Mutating a minibinder against a bacterial ferroxidase

The target is a ferroxidase from Alphaproteobacteria, possibly a single domain of it: MSLDESQFHEIADTFLDELFDHLDEQIGDRADVDMEDGILNVELDAGGTYIINKHAPNKQIWLASPKSGASHYEYKDERWIGTRDGADLQNRLAEELNVTLS

The starting minibinder is: LKLRERVAFVFPEGNFDYKELLKAKTDDELYKILSKQLKKMGIKDFEIEFYYDEEEGEQRPAEVIPKDGLAYFIFIYYEN

The predicted pose of the binder on its target:
């Protein structure tokens, strides 16, 4: 069964906080990694901006990637899975940003 | 009569005419404006999805989903 709203926020906020810490540590010298009001912003020095945010009405995380475009993810089996393509959000970000996220 | 300012954001960044997007007052008008701009960009096949909740009354995202190419989120909301 799907998450309730409180569970969604707890899981999504934990994921975004951990993602922020990993990205800031690994690419902070080549990107401006910022978290404000639950919105994770990654502005690459080379150009392009990632936005990762919650979309609570659908209990999703929304990604806007300058490389792969807009996409949205639902929580399944302890992973954030793309609703259109089944892609793992963490794996997509790791590949696109050349980082290790686990 | 007070005029509330609207702002538009497109994520990821694209070659949209943001001033034209702000002319839309309805989802139908936004669809027409987006369709015109997409066709001008050479994007012939696309869907536009509106995430409108009549009960909320705040900003409403739309999503442009081309058959080939990147999708975009469109946010239009009032400043202040």
């Amino acid at each position: 069964m799907s998450l309730d709203e409180s569970q969604f926020h707890e899981i999504a906020d934990t994921f975004l906080d951990e993602l922020f810490d990993h990205l800031d540590e690994q690419i902070g010298d080549r990107a401006d990694v910022d978290m404000e009001d639950g919105i994770l912003n990654v502005e690459l020095d080379a150009g392009g901006t990632y936005i990762i945010n919650k979309h609570a009405p659908n209990k999703q995380i929304w990604l806007a990637s300058p490389k792969s475009g807009a996409s949205h993810y639902e929580y399944k089996d302890e992973r954030w899975i793309g609703t259109r393509d089944g892609a793992d959000l963490q794996n997509r970000l790791a590949e696109e940003l050349n980082v290790t996220l686990s | 009569l007070k005029l509330r300012e609207r702002v538009a954001f497109v994520f990821p960044e694209g070659n949209f005419d943001y001033k034209e997007l702000l002319k839309a007052k309805t989802d139908d008008e936004l669809y027409k404006i987006l369709s015109k701009q997409l066709k001008k960009m050479g994007i012939k096949d696309f869907e536009i999805e509106f995430y409108y909740d009549e009960e909320e009354g705040e900003q409403r995202p739309a999503e442009v989903i081309p058959k080939d190419g990147l999708a975009y989120f469109i946010f239009i909301y009032y400043e202040n």

All structures and outcomes here are computed by a prediction model, and none has been measured.

The first variant, Y51R, replaces a tyrosine on the binder's second strand that rests against the target's Trp62. Computed binding goes down sharply, and the model cannot place the binder with confidence. A flexible, charged arginine is probably a poor substitute for a ring beside the broad face of tryptophan. The starting design remains the reference, the best so far and the basis for the next variant.

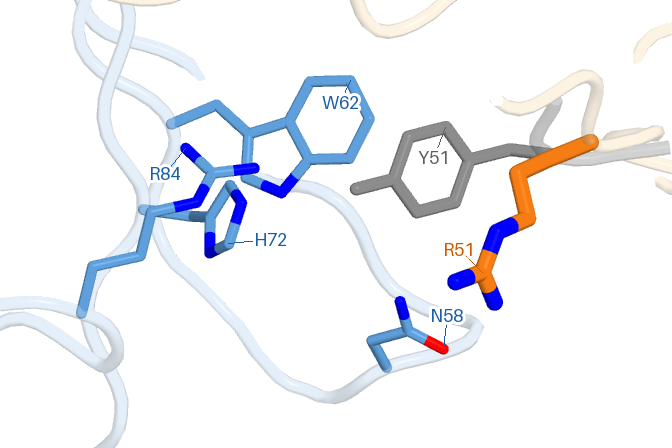
Y51R laid onto the earlier pose near target Asn58, Trp62, His72 and Arg84, with the old side chain gray, the new one orange and the target's residues blue. Dashes in these pictures mark polar contacts in a single prediction; the text follows the consensus of the predictions, so the two can differ.

A71M enlarges a binder loop residue that lies against the target's Ala70 and shares a backbone hydrogen bond with it. The variant is a much poorer predicted binder, with no reliable docking. Backbones must approach closely to hydrogen bond, which may leave too little room for methionine.

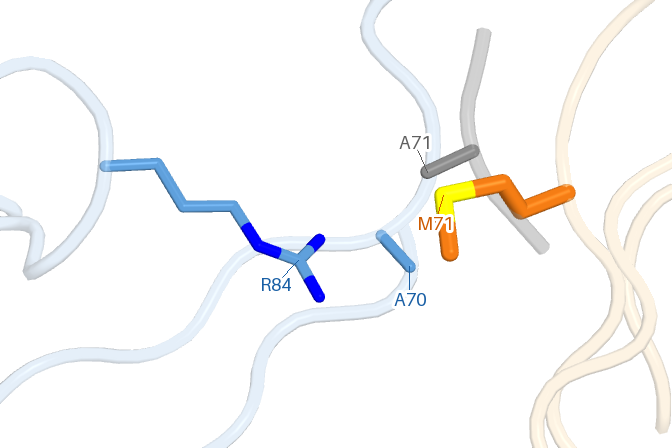
A71M beside target Ala70 and Arg84.

F73Y adds a hydroxyl to Phe73, on the binder's fourth strand, whose ring touches target Trp62, Ala70 and His72. This is predicted to weaken binding severely, and the binder's placement becomes uncertain. The ring likely fills a snug pocket where a hydroxyl finds neither space nor a partner.

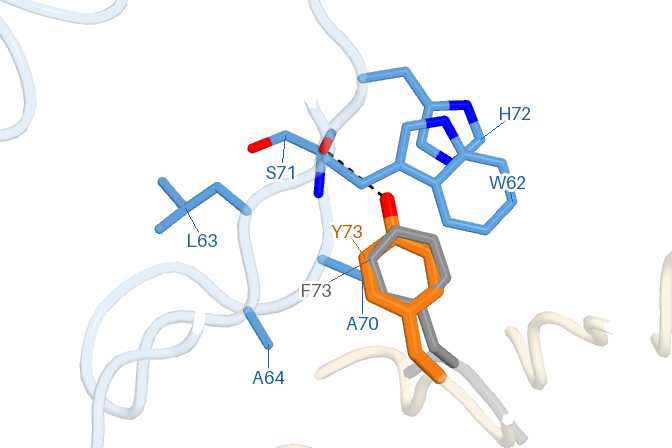
F73Y among target Trp62, Ala64, Ala70 and His72.

Y51S+I65V+L70E alters the binder tyrosine beside target Trp62, the isoleucine against target Arg84, and the loop leucine lying on target Ser68 and Gly69. The calculation strongly disfavors the combination and yields no dependable complex. Serine and valine offer less packing surface and glutamate adds a negative charge, but their separate effects cannot be told apart.

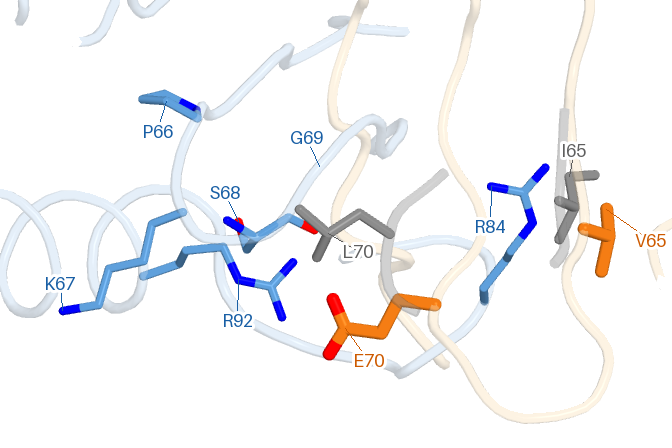
L70E and I65V laid onto the earlier pose, near target Pro66 to Gly69, Arg84 and Arg92.

F73L puts a branched aliphatic side chain in place of the binder ring that meets target Trp62, Ala70 and His72. Computed binding goes down, though less than with tyrosine, and the docking is again unreliable. Leucine keeps the nonpolar character but presumably lacks the flat shape that suits these neighbors.

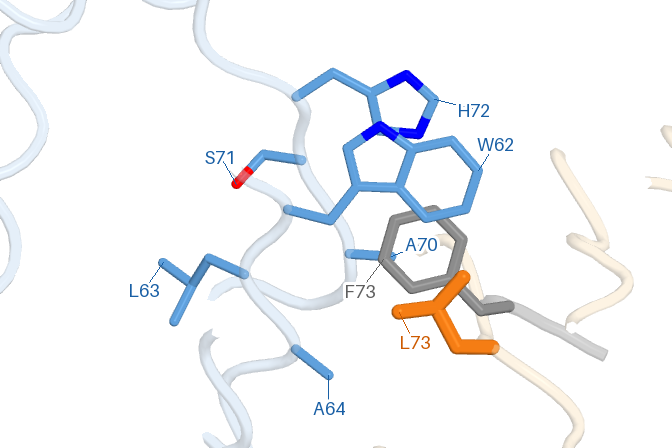
F73L with target Trp62, Ala70 and His72 around it.

F11M+F73A trims that same ring to a methyl group and also replaces Phe11, which contacts target Ile51 from the binder's first strand. The result is a far poorer predicted binder with no trustworthy pose. A cavity at position 73 would fit the leucine result, although methionine may contribute too.

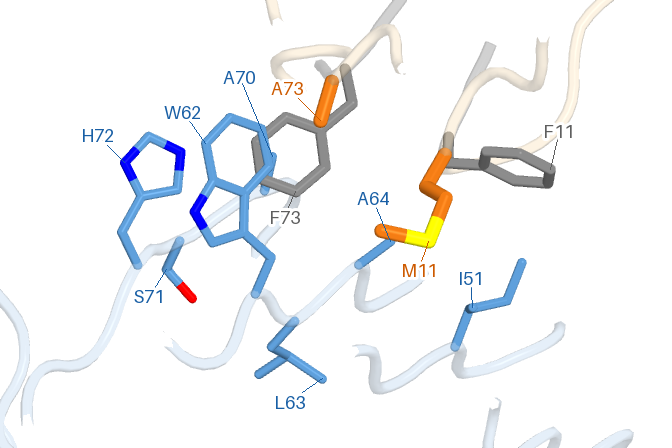
F73A and F11M, shown with target Ile51, Trp62, Ala70 and His72.

P61I replaces a proline in the binder's third strand that leans on target Trp62. The mutation is predicted to strengthen binding. Ile61 keeps the tryptophan contact, and binder Glu63 now packs against target His72, to which it was already hydrogen bonded. Isoleucine suits strands better than proline does and offers more nonpolar surface, either of which could help. This variant becomes the reference.

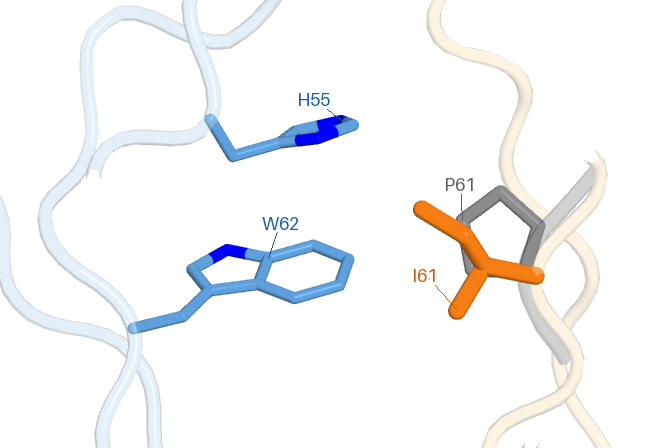
P61I next to target His55 and Trp62.

D53R reverses the charge of a binder loop residue that touches target Pro57 in the reference. Computed binding goes down. Arg53 makes no lasting contact with the target, so the loss of the shorter side chain's fit against the proline may be the cost. Asp53 stays.

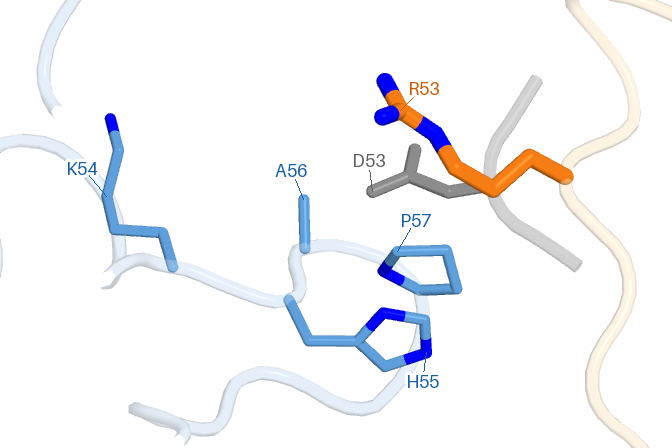
D53R near target Lys54, His55, Ala56 and Pro57.

F11L+L70K shrinks the binder residue against target Ile51 and puts a positive charge where leucine covers target Ser68 and Gly69. The pair is strongly disfavored by the calculation. With no credible complex to inspect, the contacts offer no explanation, and neither mutation can be singled out.

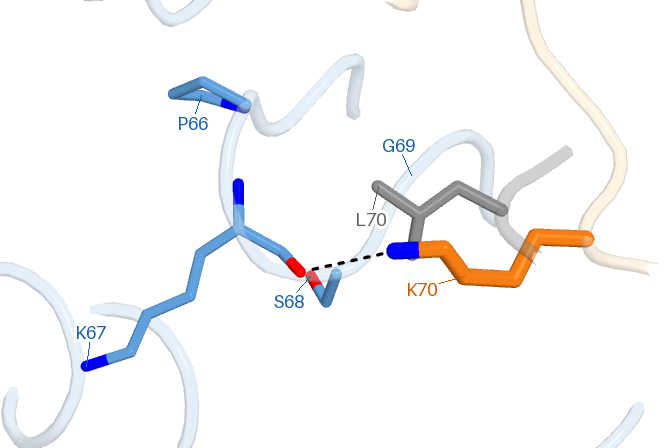
L70K alongside target Pro66, Lys67, Ser68 and Gly69.

F9K+F11L changes two phenylalanines on the binder's first strand: Phe9, which has no stable target contact, and Phe11, the partner of target Ile51. This variant is a better predicted binder. Leu11 still meets Ile51, while Lys9 stays clear of the target. Elsewhere, binder Tyr51 gains a hydrogen bond to target His72, and binder Glu63 loses its packing on that histidine. Leucine can evidently serve at position 11 in this setting, but the gain cannot be assigned to either mutation. Both enter the reference.

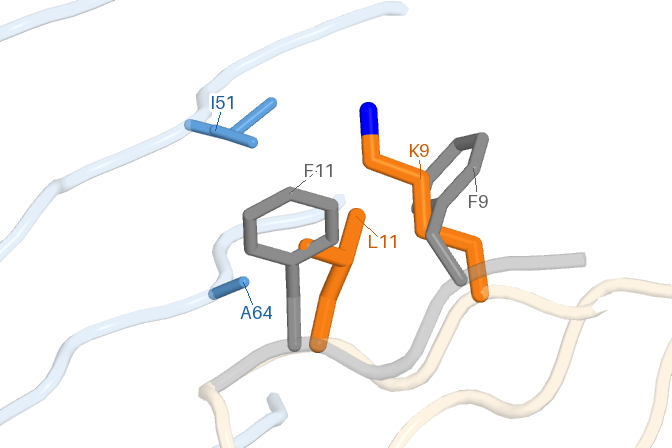
F11L and F9K, with target Ile51 and Ala64.

K44E+Y51H+L70K involves a binder loop lysine with no steady target contact, the tyrosine that touches target Trp62 and hydrogen bonds to His72, and the leucine over target Ser68 and Gly69. Computed binding goes up. Glu44 makes no contact either, and His51 keeps a ring against Trp62 without the bond to His72. Lys70 retains the leucine's packing and adds a hydrogen bond to the backbone of target Pro66. Lysine plausibly suits this loop because its hydrocarbon stem can lie along it while its amine reaches a carbonyl, though the credit belongs to the set. All three mutations are carried forward. Leu11 and Lys70, disfavored as a pair earlier, now coexist, so their effect appears to depend on the surrounding sequence.

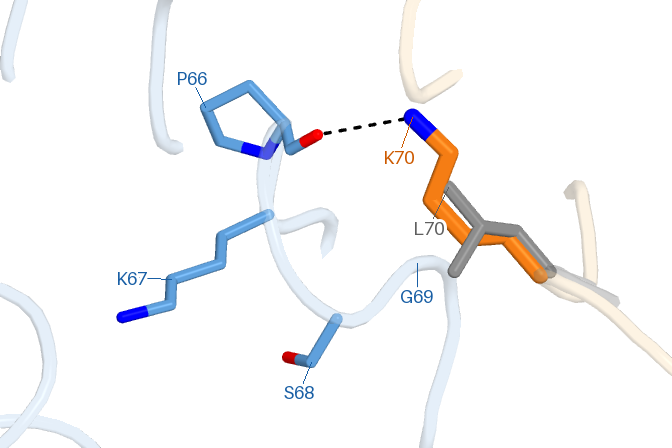
L70K and the target loop from Pro66 to Gly69.

A71N places a polar amide on the binder residue whose backbone pairs with target Ala70. It is predicted to weaken binding greatly. Asn71 preserves both the hydrogen bond and the packing, but binder Pro12 loses contact with target Ala64 and Ala70. Together with the methionine result, this suggests that extra bulk here disturbs the neighboring fit, and alanine is retained.

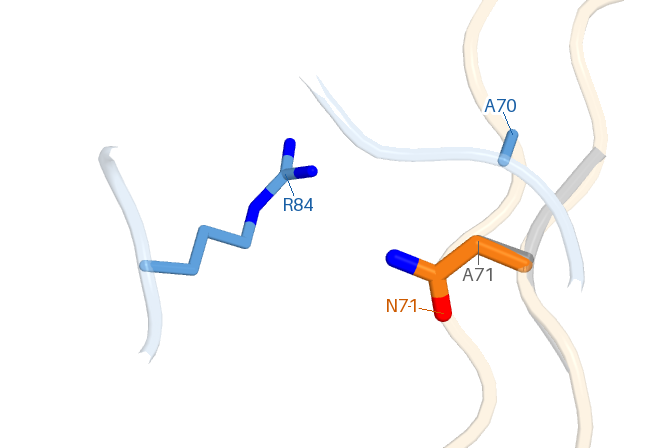
A71N near target Ala70 and Arg84.

E49W replaces a glutamate on the binder's second strand that forms a salt bridge with target Arg84 in the reference. Computed binding goes down steeply. Trp49 finds no steady partner, and binder Phe73 loses a contact with target Ser71. Tryptophan can stack on arginine in principle, but here it seems to give up a charge pair for nothing in return.

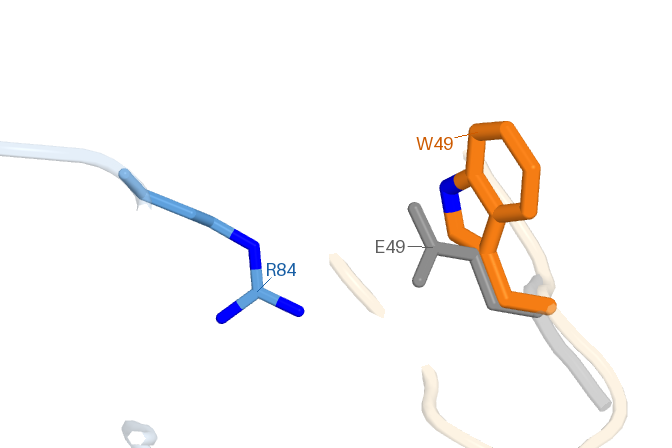
E49W and target Arg84.

P12A changes the binder loop proline nestled against target Ala64, Ser65, Gly69 and Ala70. The calculation disfavors it heavily and no longer settles on a convincing pose. Proline probably both fills this shallow patch of small residues and stiffens the binder's loop, and alanine would do less of each.

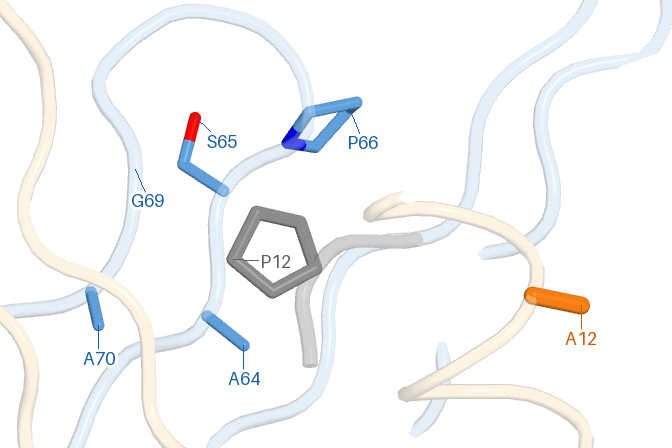
P12A laid onto the earlier pose, by target Ala64, Ser65, Pro66, Gly69 and Ala70.

Y31R sits on the binder's second helix, where the tyrosine has no regular contact with the target. Predicted binding is about the same, and the arginine makes no contact either. Elsewhere, binder Asp53 touches target Pro57, while binder Glu55 comes close to the like-charged target Glu5. These shifts may offset each other or simply matter little. The reference is unchanged.

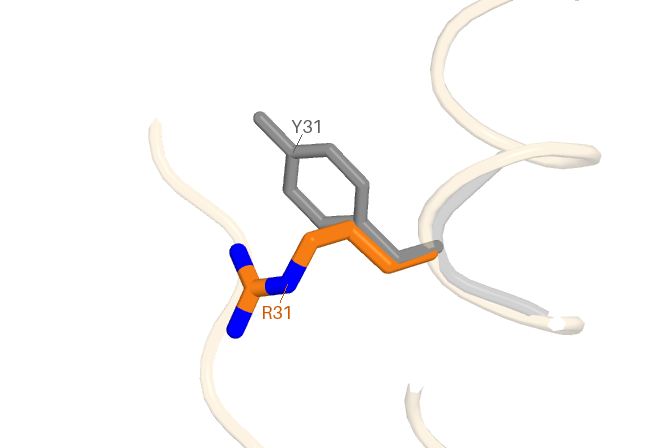
Y31R, with no target residue close enough to be drawn.

E20D+Y52F shortens a glutamate on the binder's first helix, which has no steady target contact, and removes the hydroxyl from a loop tyrosine that only grazes target His55 and Pro57. Computed binding hardly moves. Asp20 stays off the interface and Phe52 brushes the same residues, as might be expected of conservative changes outside the main contact area. Neither is kept.

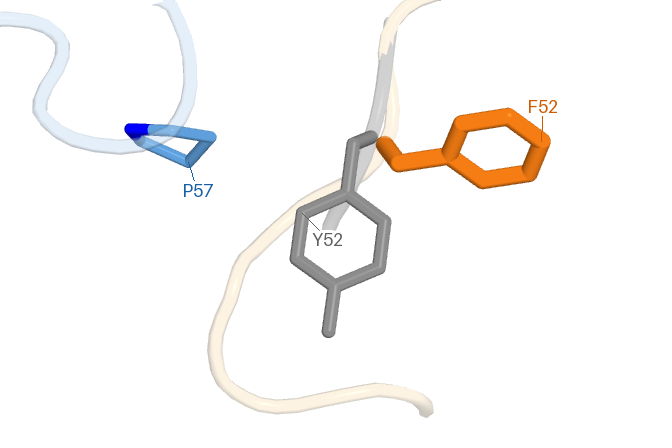
Y52F close to target Pro57.

H51F+E54G+K70N changes the binder histidine on target Trp62, a loop glutamate resting on target Pro57, and the lysine that bonds to the backbone of target Pro66. This is a much poorer predicted binder, and its pose shifts. Phe51 still meets Trp62, but Gly54 leaves Pro57, which binder Asp53 now touches. Asn70 keeps the packing on target Ser68 and Gly69 and bonds to the backbone of Lys67 instead. Binder Leu11 loses target Ile51, and binder Pro12 loses target Ala64 and Ser65. Those indirect losses may explain the drop, though which mutation causes them is unresolved.

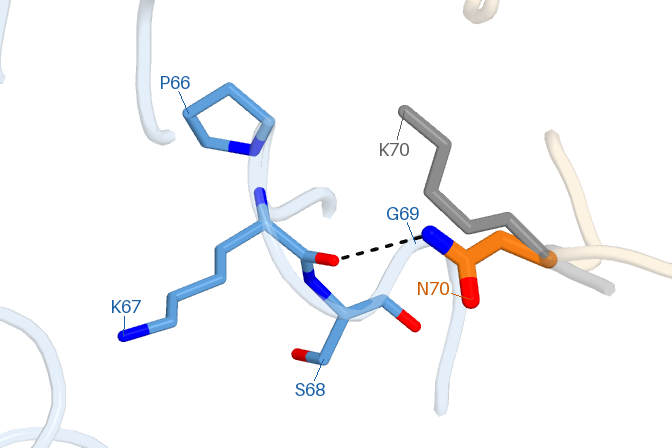
K70N against target Pro66, Lys67, Ser68 and Gly69.

Y52F on its own affects only the binder tyrosine that skims target His55 and Pro57. The calculation shows no clear preference. Phenylalanine makes the same faint contacts, suggesting that the hydroxyl contributes little, and the reference keeps Tyr52.

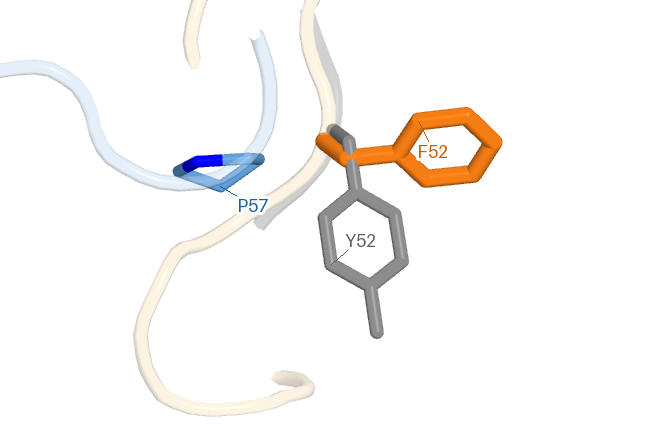
Y52F beside target Pro57.

P12L+E63N+A71F replaces the binder proline on the target patch around Ala64 and Gly69, the glutamate that hydrogen bonds to target His72 and forms a salt bridge with Arg84, and the alanine paired with target Ala70. Computed binding goes down by a wide margin, and no reliable complex emerges. Positions 12 and 71 have already proved sensitive, and asparagine cannot form a salt bridge, so any of the three could be responsible.

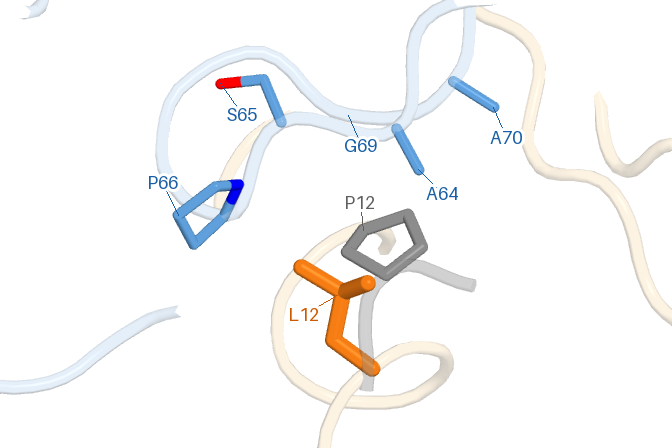
P12L laid onto the earlier pose, near target Ala64, Ser65, Pro66, Gly69 and Ala70.

The best design overall is the reference reached with K44E+Y51H+L70K, which differs from the start by F9K+F11L+K44E+Y51H+P61I+L70K. It is a far better predicted binder than the starting design, and its interface is modelled with confidence.

Its sequence is: LKLRERVAKVLPEGNFDYKELLKAKTDDELYKILSKQLKKMGIEDFEIEFHYDEEEGEQRIAEVIPKDGKAYFIFIYYEN

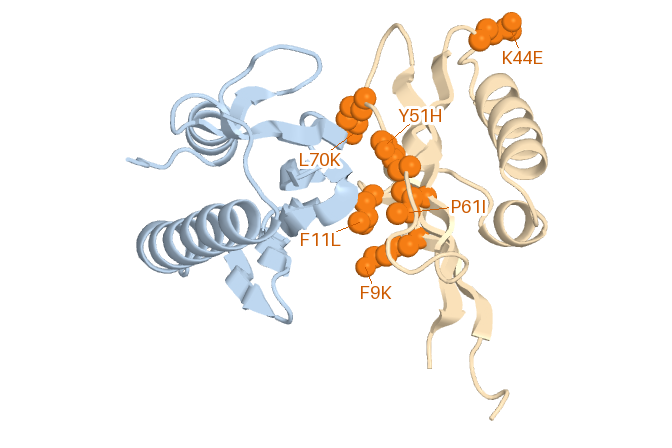
The whole final complex, with the target pale blue, the binder pale orange and the side chains that differ from the start as orange spheres.

Against this target, the predictions favor rings and nonpolar side chains around Trp62, supplied by binder His51, Ile61, Phe73 and Phe75. Position 73 does best with phenylalanine, ahead of leucine and far ahead of tyrosine. Position 61 prefers isoleucine to proline, and position 51 accepts tyrosine or histidine, while arginine is disfavored. The target's Ile51 is met by a hydrophobic side chain at binder position 11, leucine in the best design.

Along the target stretch from Ala64 to Ala70, the predictions favor a close, compact fit: proline at binder position 12, and alanine at 71 with its backbone bonded to target Ala70. A long side chain at binder position 70 can lie over target Ser68 and Gly69, with lysine also reaching the Pro66 backbone. Target Arg84 pairs with the acidic binder residues Glu49 and Glu63, the latter also bonding to target His72, while binder Ile65 packs against the arginine. At the edge, binder Glu54 touches target Pro57.

The calculations argue against enlarging binder Ala71, replacing Pro12 or Phe73, trading the Glu49 salt bridge for bulk, or putting arginine at position 53. The changes tried at binder positions 20, 31 and 52 make little predicted difference.